Biochemist: The target is a Streptomyces anti-sigma factor antagonist: MSKTRTRSVPHPTEQPVRGATVLELRGEVDLARVPSLSARLDTLTAHGQPDLILDLRHVSFIDCAGLGVLCRARNRTLARQGRLRLVSDSGRFLRVLRHAGLSGVFEVHPHLPAGPTLTTATG

The starting nanobody, numbered sequentially rather than by an antibody scheme, is: QLQLVESGGGLVQAGGSMRLSCAASRNIVGFIMGWHRQAPGKQRELVAKILADFTLYADSVKGRFTISRDNTKNTVYLQMNSLKVEDTAVYYCAAFDLGEITKYWGQGTQVTVSS

A model of the two together, with the target as the first chain:
């Protein structure tokens, strides 16, 4: 039996974008979430020159502890000559950053950057 | 309301060290705490900021100044080492409440660095 249906469905979320790792966050980024999120970000920023994109477009709330996790990831990334980008088009989030005195601390984009989407092709 | 009271300022020789303290009137865990300074004839500028366990510094003070906090004493510190004449300023403690989008300032403490 050799018939195998070729999968044409594009890869879903969590694919790299041109050598960057995209991590989508959803909902609340608060004190309760800090241990798991910190551990994940520490792993993603532990080696090489990390190239990390945090997609915050579906984040509904962030507190001081959550901002601290983002700052830790930034500091770890820069210490290794990497790049951290945040994706958010939220006026509320941008105001939070401005009032917290963090304008210009993060590289923030309204959309995911243009880059290759991994596309499975049969040749 | 949050009240902030700075202490520890004064006169110090260039190359010396000084530690500033900022006592808060209540629990500071939910606040972003920081130090700013204003030299004569200049705008107030950020010196250091602490968010939970993470710290950020102005480039002009990196490696020389350290911000820390003691939540059990509701106090924030600024350890200033290798002081330079250009560090002369009034230093202000600041607290920022993300929930209320409100800043609180202390009265300031003078630091004068003499050669």
């Amino acid at each position: 039996m050799s018939k195998t249906r070729t999968r044409s469905v594009p890869h879903p979320t969590e694919q790299p974008v041109r050598g960057a790792t995209v991590l989508e966050l959803r909902g609340e980024v608060d004190l309760a979430r800090v241990p798991s999120l910190s551990a994940r970000l520490d792993t993603l920023t532990a080696h090489g020159q990390p190239d990390l994109i945090l997609d915050l477009r579906h984040v509904s709330f962030i507190d001081c502890a959550g901002l601290g996790v983002l700052c830790r990831a930034r500091n770890r990334t820069l210490a290794r000559q990497g790049r951290l980008r945040l994706v958010s088009d939220s006026g509320r989030f941008l105001r939070v950053l401005r009032h917290a005195g963090l304008s210009g601390v993060f590289e923030v984009h309204p959309h995911l950057p243009a880059g290759p989407t991994l596309t499975t092709a049969t040749g | 309301q949050l009240q902030l009271v700075e202490s520890g300022g004064g006169l110090v020789q260039a190359g010396g060290s000084m530690r500033l303290s900022c006592a808060a009137s209540r629990n500071i865990v939910g606040f972003i705490m920081g130090w700013h300074r204003q030299a004569p004839g200049k705008q107030r500028e950020l010196v250091a900021k602490i968010l939970a366990d993470f710290t950020l510094y102005a480039d002009s003070v990196k490696g020389r100044f350290t911000i820390s906090r003691d939540n059990t004493k509701n106090t924030v510190y600024l350890q200033m080492n290798s002081l330079k004449v250009e560090d002369t300023a009034v230093y202000y403690c600041a607290a920022f409440d993300l929930g209320e989008i409100t800043k609180y300032w202390g009265q300031g403490t003078q630091v004068t660095v003499s050669s």

Which site are we considering?

Structural biologist: A mostly helical surface, including target C64, L67, C71, R72 and N75, and much of R92 through L102. The starting nanobody has no reliable placement. All structures and binding effects here, however plausible, are computed rather than measured.

Biochemist: What comes of G to I at position 30, F to T at 54 and L to N at 98?

Structural biologist: The variant ranks lower than the start. It alters all three CDR loops, but neither design docks convincingly, so contacts cannot explain why.

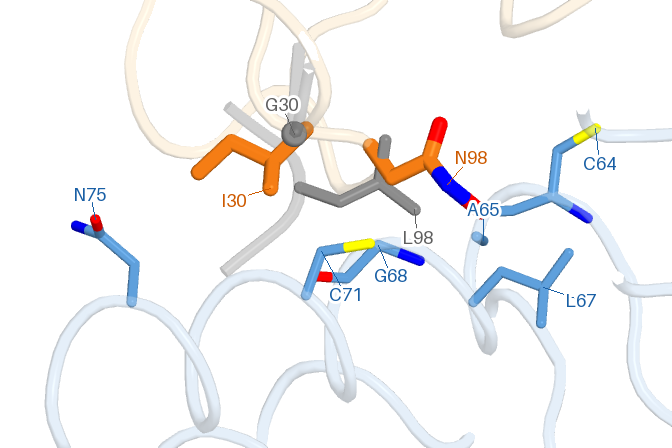
L to N at 98 and G to I at 30 near target C64, L67 and C71, with the old binder overlaid on the new pose (old side chains gray, new orange, target blue). Only one of the repeated predictions is pictured each time, with dashes for its possible hydrogen bonds; the text follows the consensus of the predictions, so the two can differ.

Biochemist: And F to P at position 54, L to I at 56 and F to N at 96?

Structural biologist: That is predicted to bind worse. Two aromatic rings go, but there is no dependable interface to interpret.

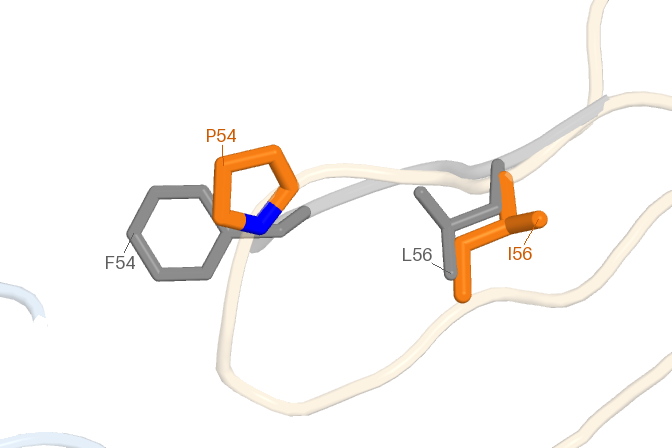
F to P at 54 and L to I at 56, overlaid on the new pose, with no target residue nearby.

Biochemist: How about F to Y at position 54, L to K at 98 and I to R at 101?

Structural biologist: The edits are predicted to be deleterious. CDR3 trades hydrophobic side chains for positive charges, and placement stays uncertain.

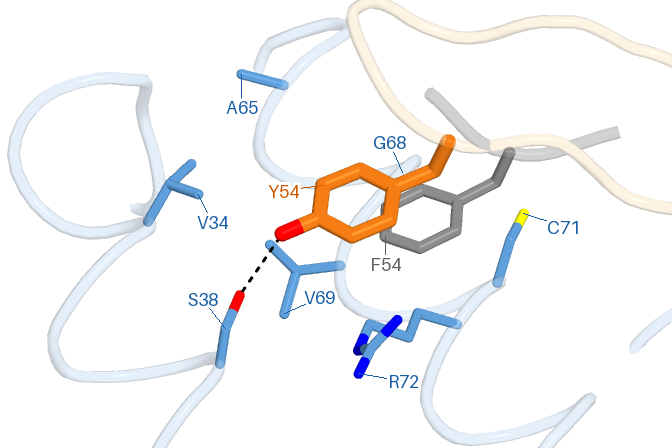
F to Y at 54 near target G68, C71 and R72.

Biochemist: Take I to L at position 32, L to D at 56 and I to Y at 101.

Structural biologist: Together they are predicted to be neutral. Docking remains unresolved, and the start stays the incumbent, our best design so far.

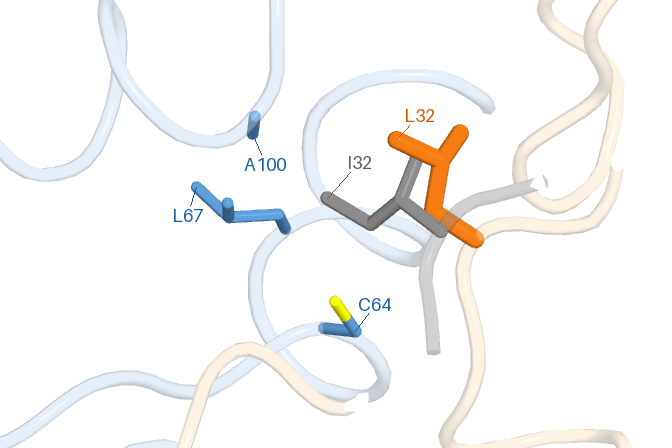
I to L at 32 beside target C64, L67 and A100.

Biochemist: What of G to A at position 30, F to K at 31 and F to P at 54?

Structural biologist: It ranks lower. Proline could constrain CDR2, but no trustworthy pose supports that explanation.

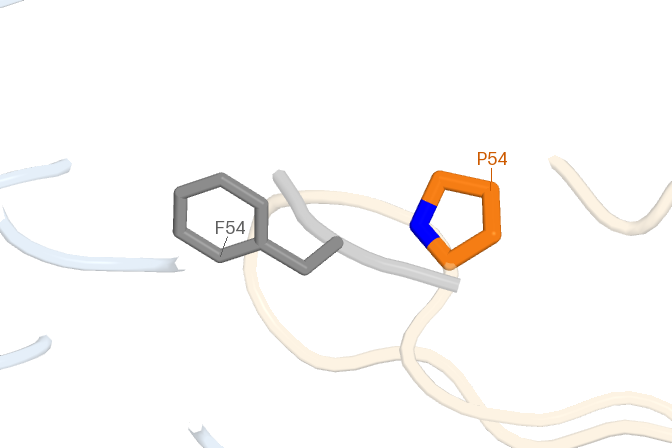
F to P at 54, overlaid on the new pose, with no target residue in range.

Biochemist: And L to H at position 51 with F to V at 54?

Structural biologist: Predicted binding is worse. Both edits lie in CDR2, whose contacts remain unknown.

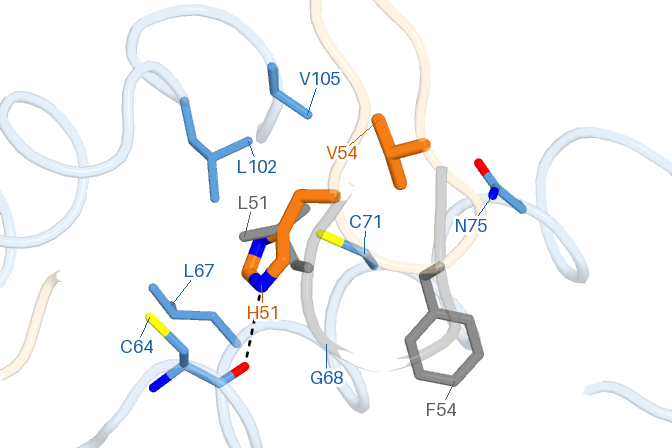
L to H at 51 and F to V at 54 near target L67, C71 and N75.

Biochemist: Consider I to M at position 32, L to I at 51 and F to D at 54.

Structural biologist: This variant ranks lower too, again without a credible interface to explain it.

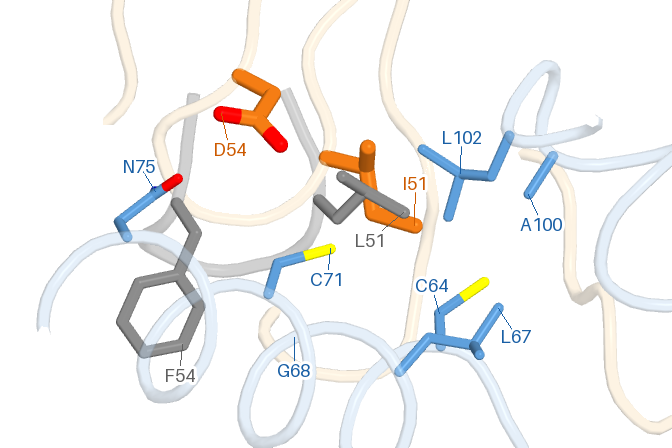
L to I at 51 and F to D at 54 near target L67, C71 and N75.

Biochemist: What about F to E at position 54 with L to V at 98?

Structural biologist: It is predicted to bind far better and becomes the incumbent. A well-defined pose appears: binder E54 rests against target C71 and R72 and hydrogen-bonds to N75, while binder V98 meets target D63, C64 and L67. Glutamate plausibly suits the neighboring arginine and amide, and compact valine the patch around the leucine. Neither edit can be credited alone.

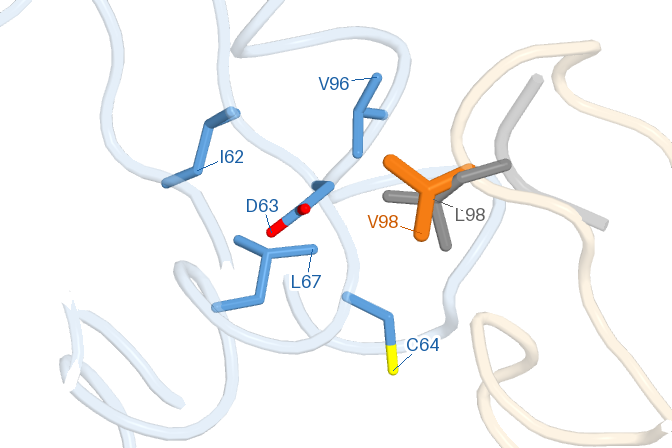
L to V at 98 beside target D63, C64 and L67.

Biochemist: From there, F to V at position 31, V to A at 98 and G to A at 99?

Structural biologist: These are predicted to destabilize the complex greatly. Binder A98 keeps target D63 but loses C64 and L67, and binder residue 99 loses its backbone hydrogen bond to target R92. Although binder I32 gains target C64, alanine at 98 may be too short to cover the patch.

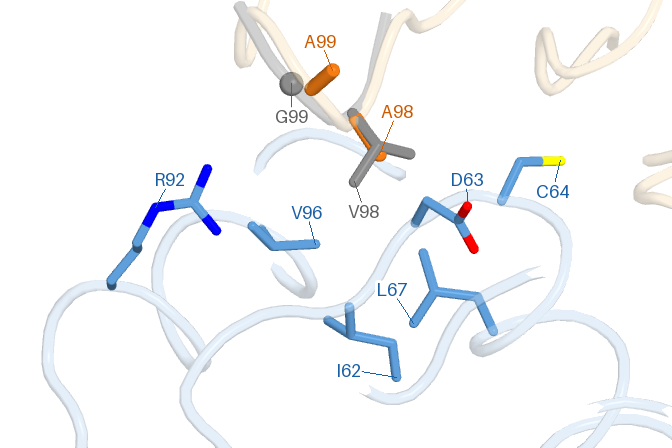
V to A at 98 and G to A at 99 near target D63, L67 and R92.

Biochemist: And E to K at position 54, L to F at 56 and F to P at 96?

Structural biologist: That ranks far lower, with no reliable placement. In the incumbent, binder L56 contacts target V105, and binder F96 lies against target V96, H99 and A100. Proline removes that aromatic surface, and lysine may repel target R72.

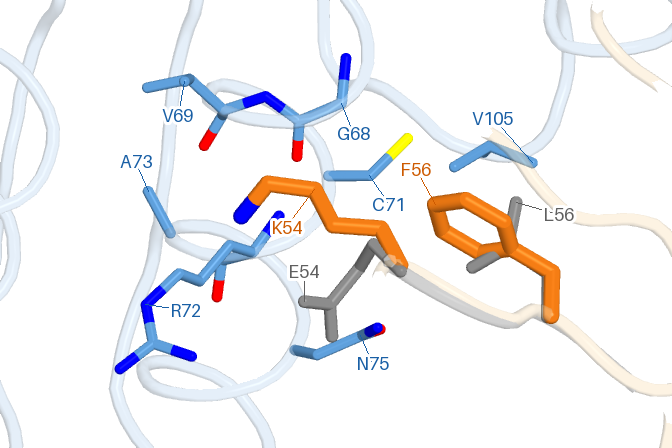
E to K at 54 and L to F at 56, overlaid on the earlier pose, near target R72, N75 and V105.

Biochemist: How about V to S at position 29, L to I at 51 and G to A at 99?

Structural biologist: The combination is predicted to be beneficial and carries forward. Binder I51 keeps target L67 and C71 and adds L102, suggesting that its branching fits this hydrophobic patch. Binder S29 now grazes target C64, while binder K49 loses its packing against target G101. Binder A99 retains the backbone bond to target R92, so alanine there need not break it.

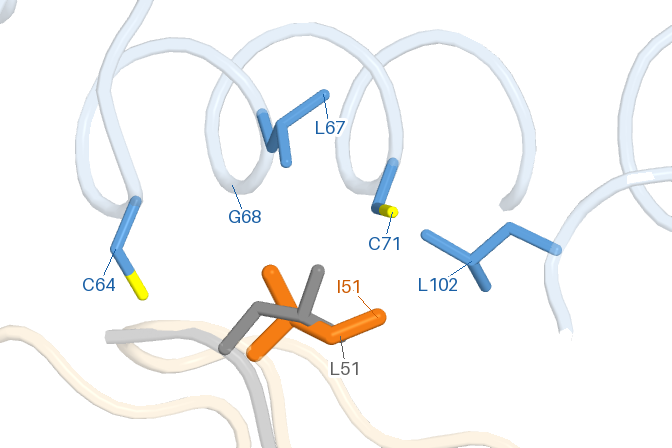
L to I at 51 among target L67, C71 and L102.

Biochemist: Take I to L at position 51, E to F at 54 and V to L at 98.

Structural biologist: Restoring these starting residues is predicted to make binding far worse. Binder L51 exchanges target C71 and L102 for C64. Binder F54 loses the incumbent's salt bridge to target R72 and hydrogen bond to N75. Binder L98 leaves target D63, C64 and L67 for V96. A new contact between binder I32 and target A100 apparently cannot compensate.

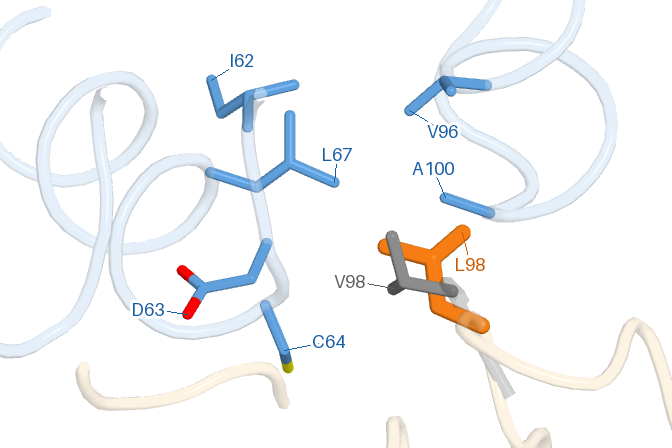
V to L at 98 near target D63, L67 and V96.

Biochemist: What of G to L at position 30, K to F at 49 and F to M at 96?

Structural biologist: It ranks about the same, so the incumbent stays. Binder residue 30 still only brushes target C64. Binder F49 gives up a hydrogen bond to target A100's backbone but packs along A100, G101 and L102. Binder M96 loses target V96, and binder L56 loses target V105. Gains may offset this: binder V98, I101 and K103 reach target V96, R95 and H99, respectively.

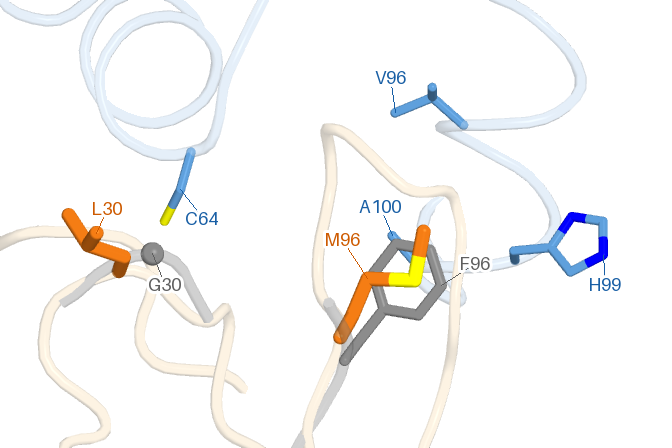
F to M at 96 and G to L at 30 near target C64, V96 and H99.

Biochemist: And K to H at position 49, I to D at 51 and I to D at 101?

Structural biologist: They are predicted to be strongly deleterious, and the pose becomes uncertain. Binder I51 otherwise covers its hydrophobic patch, and binder I101 contacts target V96 and H99. Burying carboxylates there is probably costly, and histidine may not reach target A100's backbone as lysine does.

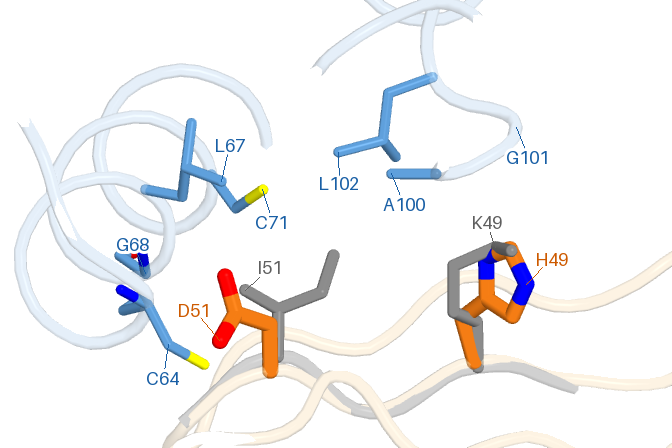
I to D at 51 and K to H at 49, overlaid on the earlier pose, near target L67, A100 and L102.

Biochemist: Consider S to N at position 29, I to Y at 51 and E to R at 54.

Structural biologist: This ranks far lower and no longer docks convincingly. Tyrosine may crowd the space isoleucine fills, while arginine would put a like charge beside target R72. Binder S29 has little contact to lose.

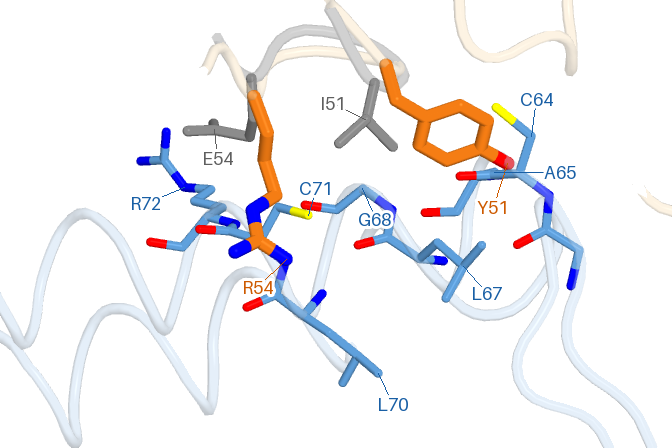
E to R at 54 and I to Y at 51, overlaid on the earlier pose, near target L67, C71 and R72.

Biochemist: What about I to W at position 32, K to W at 49 and I to W at 101?

Structural biologist: The variant is predicted to bind far worse. Binder W32 packs against target C64 and L67, binder W49 keeps the bond to target A100, and binder W101 trades target H99 for D63 and C64. But the pose shifts, and binder I51 and V98 both lose target L67. The bulky rings may displace better-fitting contacts.

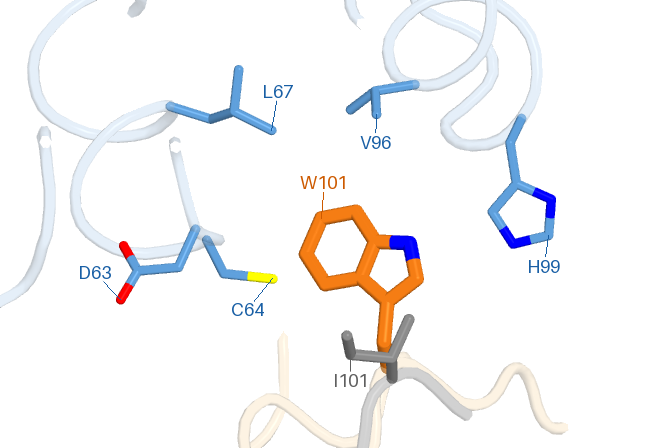
I to W at 101, overlaid on the new pose, near target D63, C64 and V96.

Biochemist: And I to L at position 32, T to I at 55 and L to E at 56?

Structural biologist: These are predicted to stabilize the complex and are kept. Binder L32 settles against target A100, replacing several glancing contacts. Binder I55 has no steady partner, and binder E56 loses target V105 and only skims L102. Elsewhere, binder K49 adds a hydrogen bond to target G101's backbone, and binder V98 and I101 gain target I62 and R95, respectively. The benefit may therefore be partly indirect.

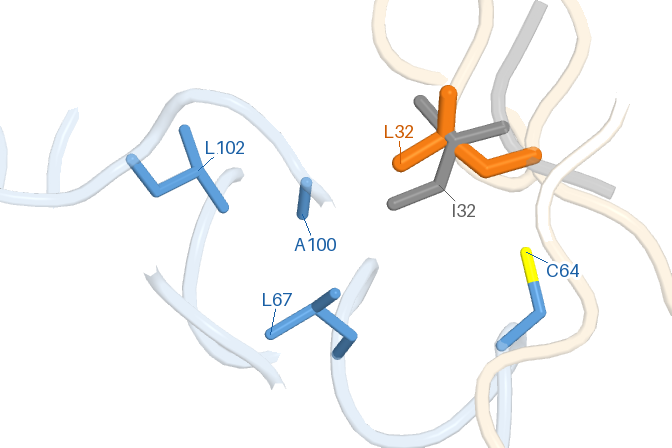
I to L at 32 beside target L67, A100 and L102.

Biochemist: Which design ranks highest overall?

Structural biologist: That variant, which is predicted to bind far better than the start: QLQLVESGGGLVQAGGSMRLSCAASRNISGFLMGWHRQAPGKQRELVAKIIADEIEYADSVKGRFTISRDNTKNTVYLQMNSLKVEDTAVYYCAAFDVAEITKYWGQGTQVTVSS

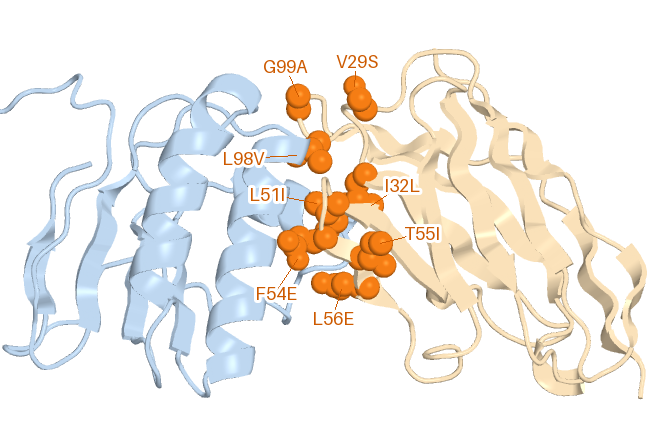
The final complex, with the target pale blue, the binder pale orange and side chains differing from the start as orange spheres.

Biochemist: What does this target want from a binder?

Structural biologist: The predictions favor moderately sized hydrophobic side chains at the center: binder I51 against target L67, C71 and L102, binder V98 against target I62 through C64 and L67, and binder L32 against target A100. Binder F96 and I101 both cover target V96 and H99, and the small binder A99 meets target F61.

Polar contacts surround these. Binder E54 sits beside target R72 and hydrogen-bonds to N75, while binder A99's backbone bonds to target R92. Binder K49 bonds to the target backbone at A100 and G101, as binder K103 does at target H99. Binder positions 49 and 96 seem to allow some latitude, accepting phenylalanine and methionine in one neutral variant.

Because the edits come in groups, individual preferences remain inferences. Still, the predictions argue against positive charge or phenylalanine at binder position 54, carboxylates at 51 and 101, shrinking or enlarging valine at 98, and loading the interface with bulky rings.